The target is acylphosphatase from a fish of the Percomorphaceae, a small enzyme that hydrolyzes acyl phosphates. Its binding site here spans one face of a helix, parts of two strands and the neighboring loops. The binder is a helical miniprotein of 90 residues.

Target sequence: MSADDSAGSNLVSVDFEVFGHVQGVCFRMYTEKEGLRLGLVGWVKNTYKGTVVGQVQGPANMVEEMKVWLSKEGSPTSRITRASFTNQRTIDKLELSGFKTRF

Starting binder sequence: QSPLMSKAMRILEALLRDRGVSEEVRRAARRVMRALSDKDFRRLLREDREDEEDTDDAARARFLANEIFDMVLDYFFRRGDERRARRLLQ

On the target, a loop from Gln23 to Cys26 leads into the helix bearing Arg28, Met29, Tyr30 and Lys33, with Asn46, Thr47, Tyr48, Pro76 and Phe103 around it. The starting binder meets this surface mainly through its fourth helix. All structures and outcomes here come from computation, and none has been measured. Each mutant is made from, and compared with, the best design so far, called the template.

What does serine in place of the binder's Arg31 do? The mutant is level with the template in silico, and the replacement is not kept. Arg31 lies in the second helix and has no lasting contact with the target, so there may be little to lose. The mutant cannot be placed reliably on the target, which leaves the serine's contacts unknown.

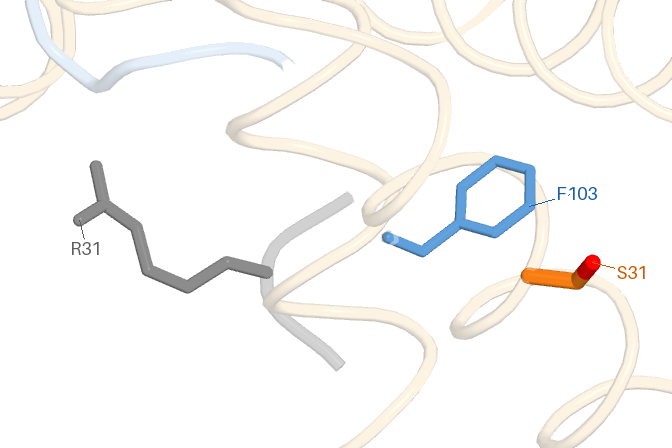
Serine in place of Arg31, overlaid on the earlier design's pose near target Phe103, with the old side chain gray, the new one orange and target residues blue. Dashes in these pictures mark polar contacts in a single prediction; the text goes by what most predictions agree on, which may be fewer bonds.

How does the binder fare with tyrosine in place of Phe63 and histidine in place of Glu82? It performs about as before in silico, so the template stays. Phe63, in the fourth helix, rests against the target's Asn46, Thr47 and Tyr48, while Glu82, in the fifth, only grazes Tyr30. Tyrosine preserves the aromatic ring, but the mutant's pose is too uncertain to show whether it sits the same way.

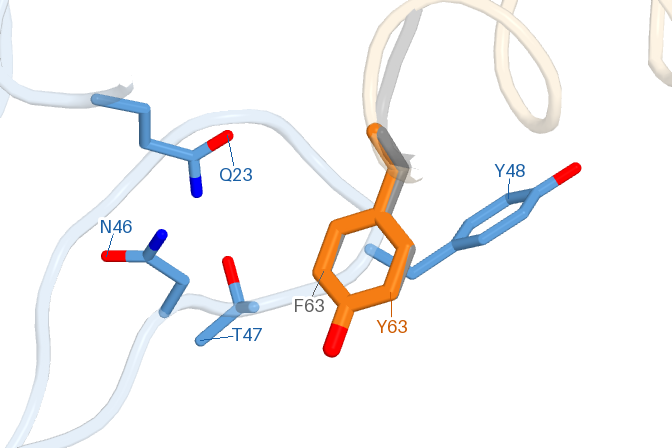
Tyrosine in place of Phe63, beside target Asn46, Thr47 and Tyr48.

What follows from isoleucine in place of Phe69 and phenylalanine in place of Arg86? This mutant outperforms the template in silico and succeeds it. In the fourth helix, Ile69 reaches the target's Gly24, whereas Phe69 had no stable contact. In the fifth, Phe86 keeps the arginine's contact with Pro76 and adds Tyr30. The added nonpolar packing may outweigh the loss of a hydrogen bond from binder Asn66 to target Gln23, though neither replacement can be credited alone.

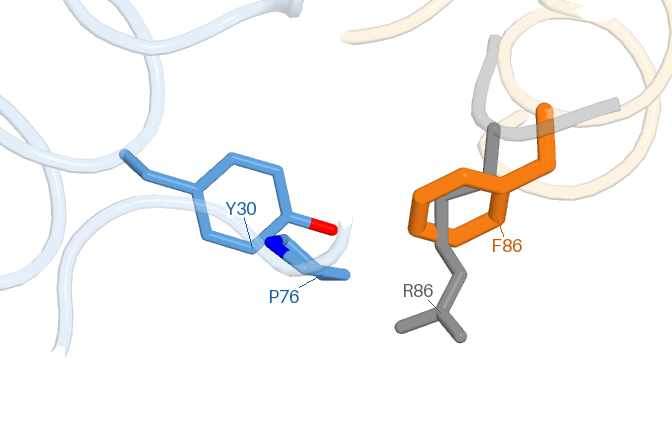
Phenylalanine in place of Arg86, with target Tyr30 and Pro76.

What is the effect of glutamine in place of Phe77? The mutant underperforms in silico and is set aside. The binder's Phe77, in the fourth helix, lies across Met29, Tyr30 and Lys33 on the target helix. No dependable pose emerges for the mutant, but a flexible, polar amide is probably a poor substitute for a broad ring on this largely nonpolar patch.

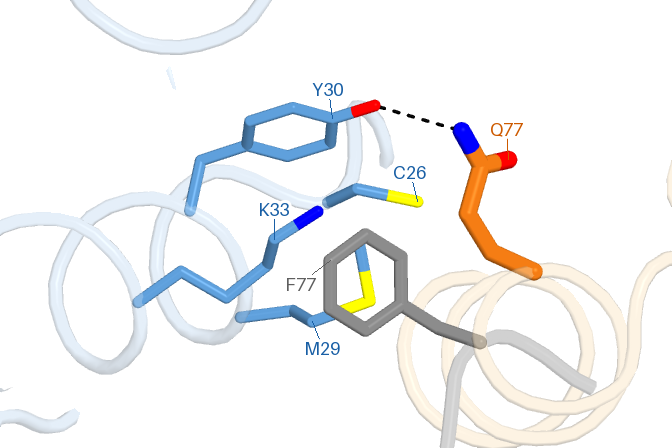
Glutamine in place of Phe77, facing target Met29, Tyr30 and Lys33.

What happens with methionine in place of Phe63 and isoleucine in place of Glu67? The pair underperforms the template by a wide margin in silico and is dropped. The binder's Glu67, a helical turn from Phe63, forms a salt bridge with the target's Arg28 and a hydrogen bond with Asn46. Isoleucine can make neither, and methionine removes the ring next door. The mutant's placement is unresolved, and either loss could contribute.

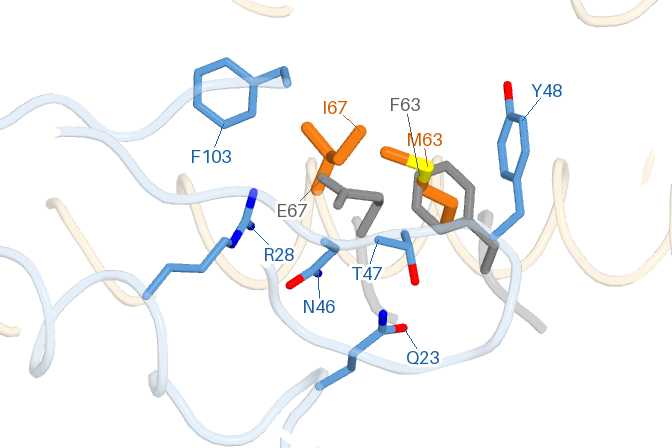
Methionine in place of Phe63 and isoleucine in place of Glu67, near target Arg28, Asn46 and Tyr48.

How does lysine in place of Glu67 compare with the template? It underperforms severely in silico and is not retained. Although there is no trustworthy pose to inspect, this replacement puts a positive charge where a negative one paired with the target's Arg28. Losing the carboxylate's bonds to Arg28 and Asn46, perhaps with added repulsion, is the likely cause.

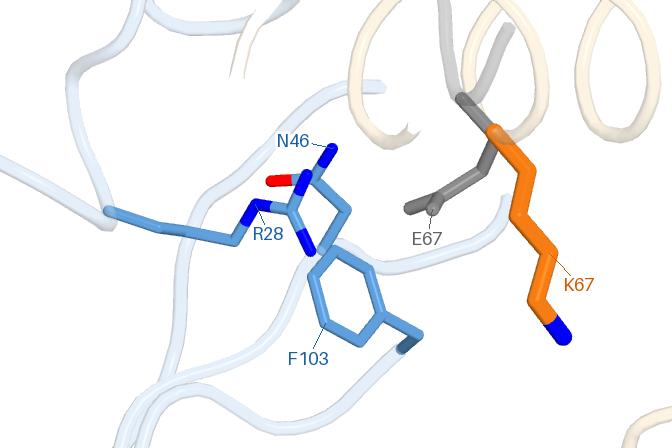
Lysine in place of Glu67, with target Arg28 and Asn46.

What comes of arginine in place of both Ile69 and Glu82? In silico the mutant underperforms, leaving the template unchanged. Arg69 still touches the target's Gly24 and adds a hydrogen bond to its backbone, and binder Asn66 regains its bond to Gln23. However, the template's Glu82 has a salt bridge with target Lys33, whereas Arg82 finds no stable partner, and binder Phe77 also loses touch with Lys33. The charge reversal may be responsible, but the two replacements are not separated.

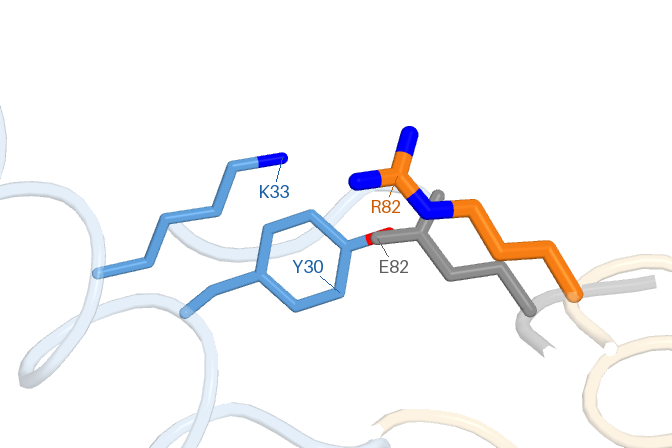
Arginine in place of Glu82, near target Tyr30 and Lys33.

What does tryptophan in place of Phe63 bring? This mutant underperforms in silico and goes no further. The larger ring meets the same target residues, Asn46, Thr47 and Tyr48, while the binder's Arg60 loses its contact with Tyr48. The extra bulk may disturb a neighbor without reaching any new partner.

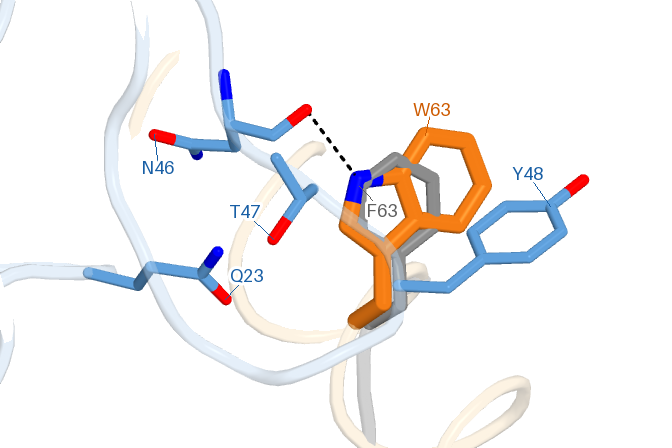
Tryptophan in place of Phe63, beside target Asn46, Thr47 and Tyr48.

Where do phenylalanine in place of Glu67 and isoleucine in place of Phe77 leave the binder? It underperforms heavily in silico, and the template stands. The model cannot settle on a pose. Phe67 has no charge to offer the target's Arg28, and Ile77 lacks the ring that covered Met29, Tyr30 and Lys33. Their shares in the decline are unknown, but every replacement tried at position 67 removes the acid and belongs to a much poorer mutant.

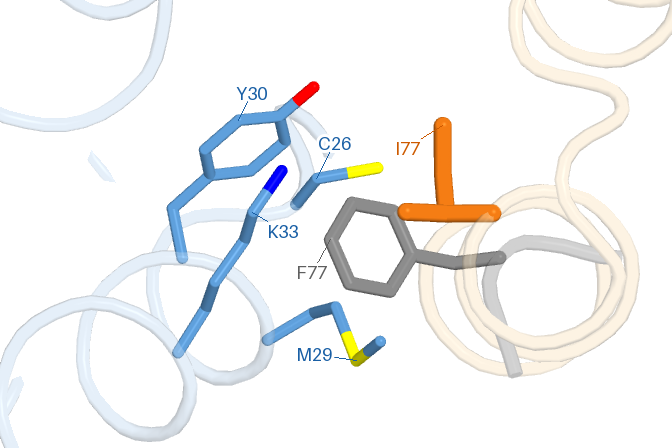
Isoleucine in place of Phe77, facing target Met29, Tyr30 and Lys33.

What results from tyrosine in place of Phe63 together with isoleucine in place of Leu73? The combination underperforms in silico and is discarded. Tyr63 keeps the phenylalanine's partners, Ile73 in the fourth helix touches the target's Cys26 as leucine did, and binder Leu89 gains a contact with Cys26. These contacts do not explain the decline. Isoleucine branches closer to the backbone and suits a helix less well than leucine, which may matter.

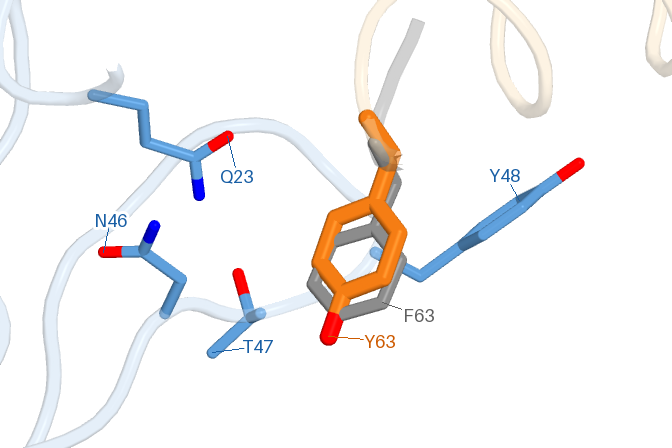
Tyrosine in place of Phe63, shown with target Gln23, Asn46, Thr47 and Tyr48.

How does the binder respond to arginine in place of Met71? The mutant outperforms the template by a large margin in silico and takes over that role. Met71, in the fourth helix, only brushes the target's Phe103, whereas Arg71 lies against it. Arginine's long chain and flat, positively charged tip suit an aromatic ring, which may account for the gain. The binder's Lys7, in the first helix, also acquires a hydrogen bond to the backbone of target Gly24.

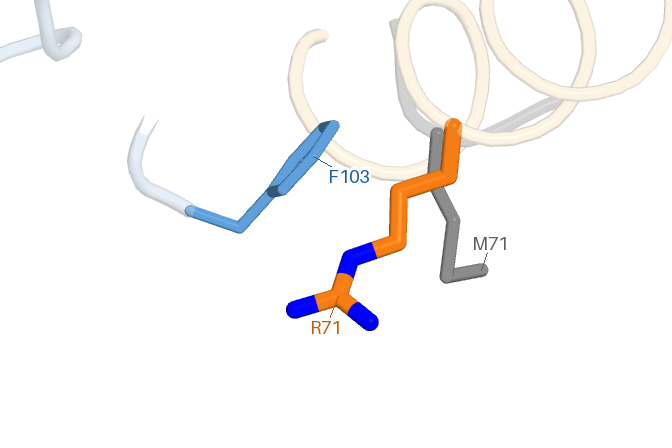
Arginine in place of Met71, with target Phe103.

What does proline in place of Phe63 do? It underperforms sharply in silico, so phenylalanine stays. Pro63 retains contact with the target's Tyr48 but not with Asn46 or Thr47. Proline also lacks the backbone hydrogen that a helix needs and may distort the fourth helix. Contacts farther along do shift: the salt bridge to target Arg28 passes from binder Asp70 to Asp74, which leaves Phe103.

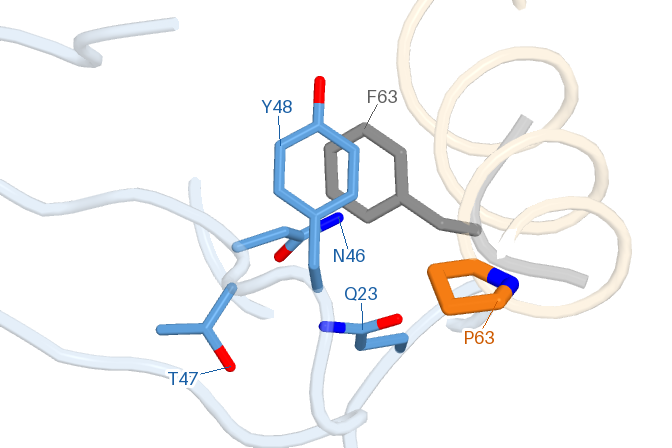
Proline in place of Phe63, near target Asn46, Thr47 and Tyr48.

What is the outcome with serine in place of Asp70 and methionine in place of Phe86? The mutant greatly underperforms in silico, and neither replacement is kept. Asp70, in the fourth helix, hydrogen bonds to the target backbone at Gly24, Val25 and Cys26, and also bonds to Asn46 and Arg28. The shorter, uncharged serine makes only glancing contacts. Met86 actually broadens its reach, adding Cys26, Tyr30 and Thr77 to Pro76, so the lost aspartate is the likelier cause, though it is not tested alone.

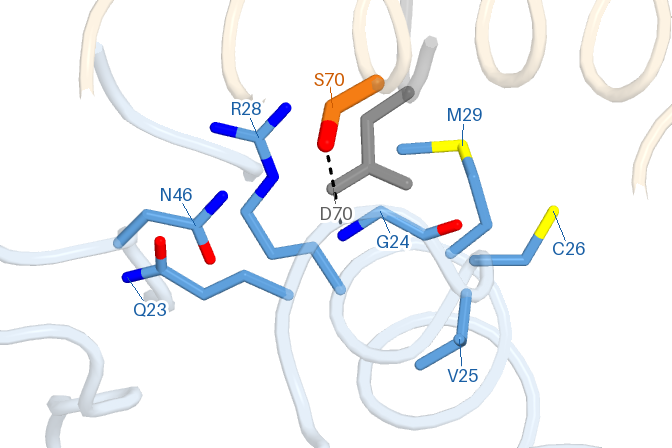
Serine in place of Asp70, with target Gly24, Val25, Cys26, Arg28 and Asn46.

How does alanine in place of Phe77 fare? The mutant underperforms in silico and is passed over. Alanine's methyl group reaches the target's Met29 but not Tyr30 or Lys33. Binder Asp70 and Asp74 lose contacts too, while Arg78 gains a hydrogen bond to target Thr101. Together with the glutamine result, this suggests that the patch needs a large nonpolar side chain.

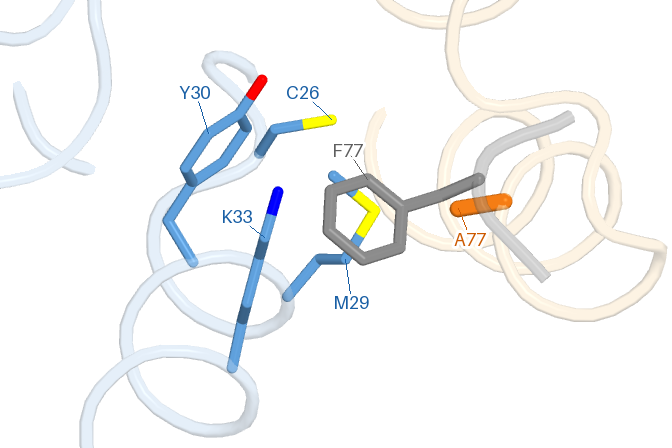
Alanine in place of Phe77, facing target Met29, Tyr30 and Lys33.

What changes with glutamate in place of Asp56? This mutant outperforms in silico and becomes the template. Neither side chain at this fourth-helix position holds a contact with the target. Elsewhere, binder Arg78 meets Met29, Leu89 meets Cys26, and Asp74 leaves Phe103 and takes over the Arg28 salt bridge from Asp70. That exchange also occurs in the proline mutant, so it is not a sufficient explanation. Glutamate favors helices more than aspartate does and may act indirectly.

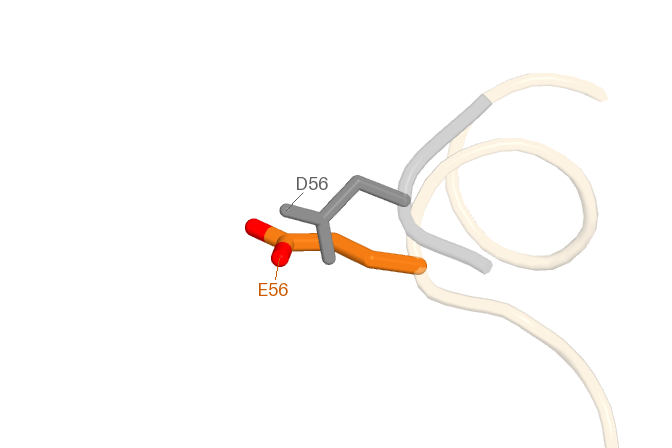
Glutamate in place of Asp56, with no target residue close enough to be drawn.

What does tyrosine in place of Phe63 do by itself? The mutant roughly matches the template in silico and is not adopted. Its ring sits against the target's Asn46, Thr47 and Tyr48 as before, and the hydroxyl finds no evident partner. This points to Ile73 as the trouble in the earlier pairing, although the template has changed since then.

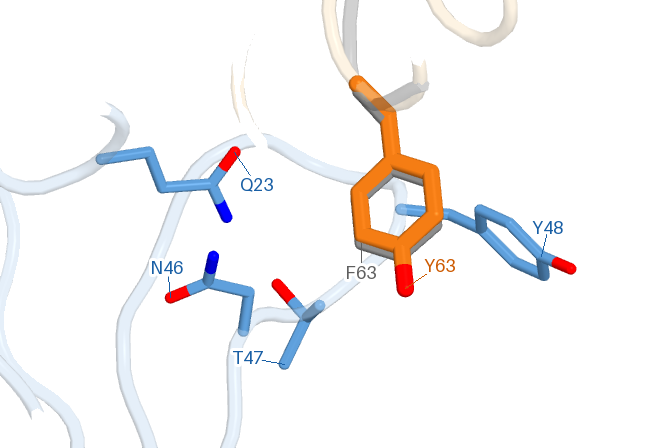
Tyrosine in place of Phe63, alongside target Asn46, Thr47 and Tyr48.

What is the effect of leucine in place of Ala59? Performance in silico is essentially unchanged, and alanine remains. Both side chains, in the fourth helix, merely skim the target's Tyr48, so the added bulk seems to find little to grip. Binder Glu82 loses its contact with target Tyr30 at no clear cost.

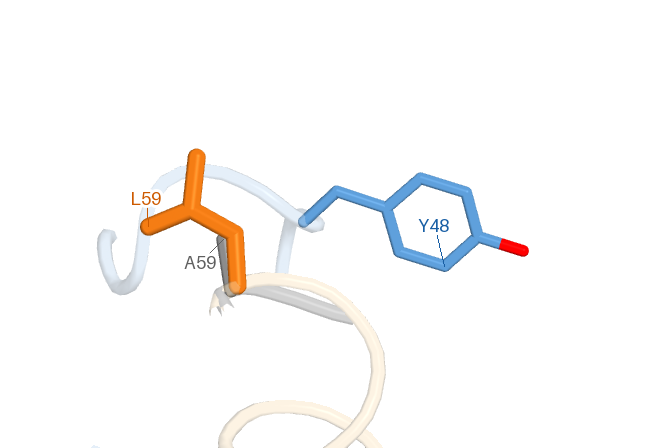
Leucine in place of Ala59, near target Tyr48.

How does methionine in place of Leu73 compare? It underperforms the template in silico, so leucine is retained. Met73 still touches the target's Cys26, but the Arg28 salt bridge returns from binder Asp74 to Asp70, and Arg78 leaves Met29. New contacts from Asp74 to Phe103 and from Leu89 to Thr77 leave the cause unclear. Leucine's shape may simply fit Cys26 better than either methionine's or isoleucine's.

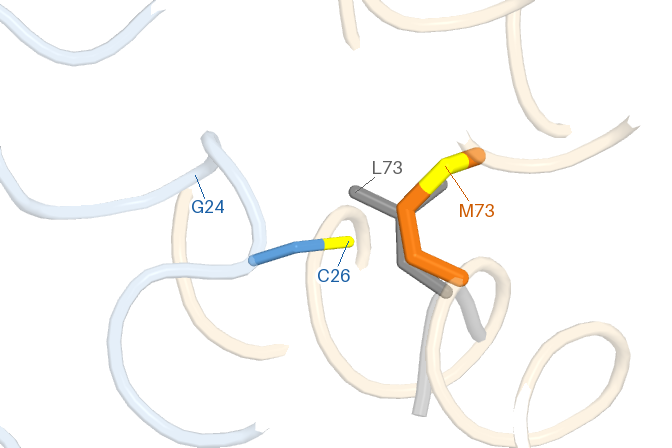
Methionine in place of Leu73, with target Gly24 and Cys26.

The best design overall carries glutamate in place of Asp56, isoleucine in place of Phe69, arginine in place of Met71 and phenylalanine in place of Arg86. It far outperforms the starting binder in silico, and its interface is predicted with confidence.

Final binder sequence: QSPLMSKAMRILEALLRDRGVSEEVRRAARRVMRALSDKDFRRLLREDREDEEDTEDAARARFLANEIIDRVLDYFFRRGDERRAFRLLQ

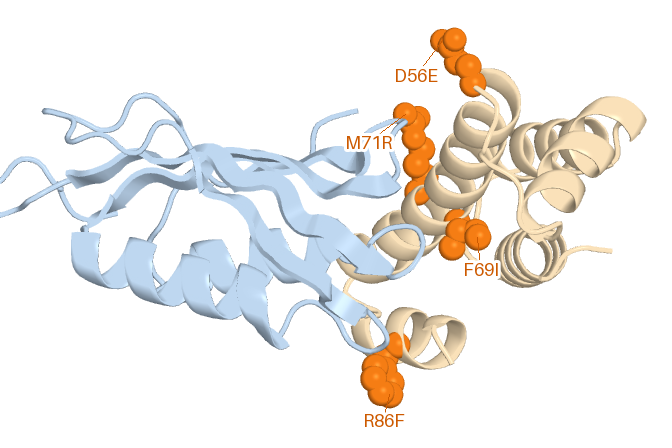
The whole final complex, with the target pale blue, the binder pale orange and the side chains that differ from the start as orange spheres.

Against this target, the predictions favor a fourth helix with an acidic center flanked by nonpolar side chains. In that center, binder Glu67 pairs with target Arg28 and Asn46, Asp70 bonds to Asn46 and the backbone from Gly24 to Cys26, and Asp74 also engages Arg28. Around it, they favor phenylalanine or tyrosine at binder position 63 against Asn46, Thr47 and Tyr48, leucine at 73 against Cys26, a large ring at 77 across Met29, Tyr30 and Lys33, and arginine at 71 against Phe103. Ile69 and Phe86 are favored as a pair, Glu56 appears to help indirectly, and an acid at 82 suits the target's Lys33.

The predictions argue against removing or reversing the charge at binder position 67, putting proline or tryptophan at 63, lengthening Leu73 to methionine, or making position 77 small or polar. With less certainty, because these replacements come with others, they also discourage serine at 70, isoleucine at 73 and arginine at 82.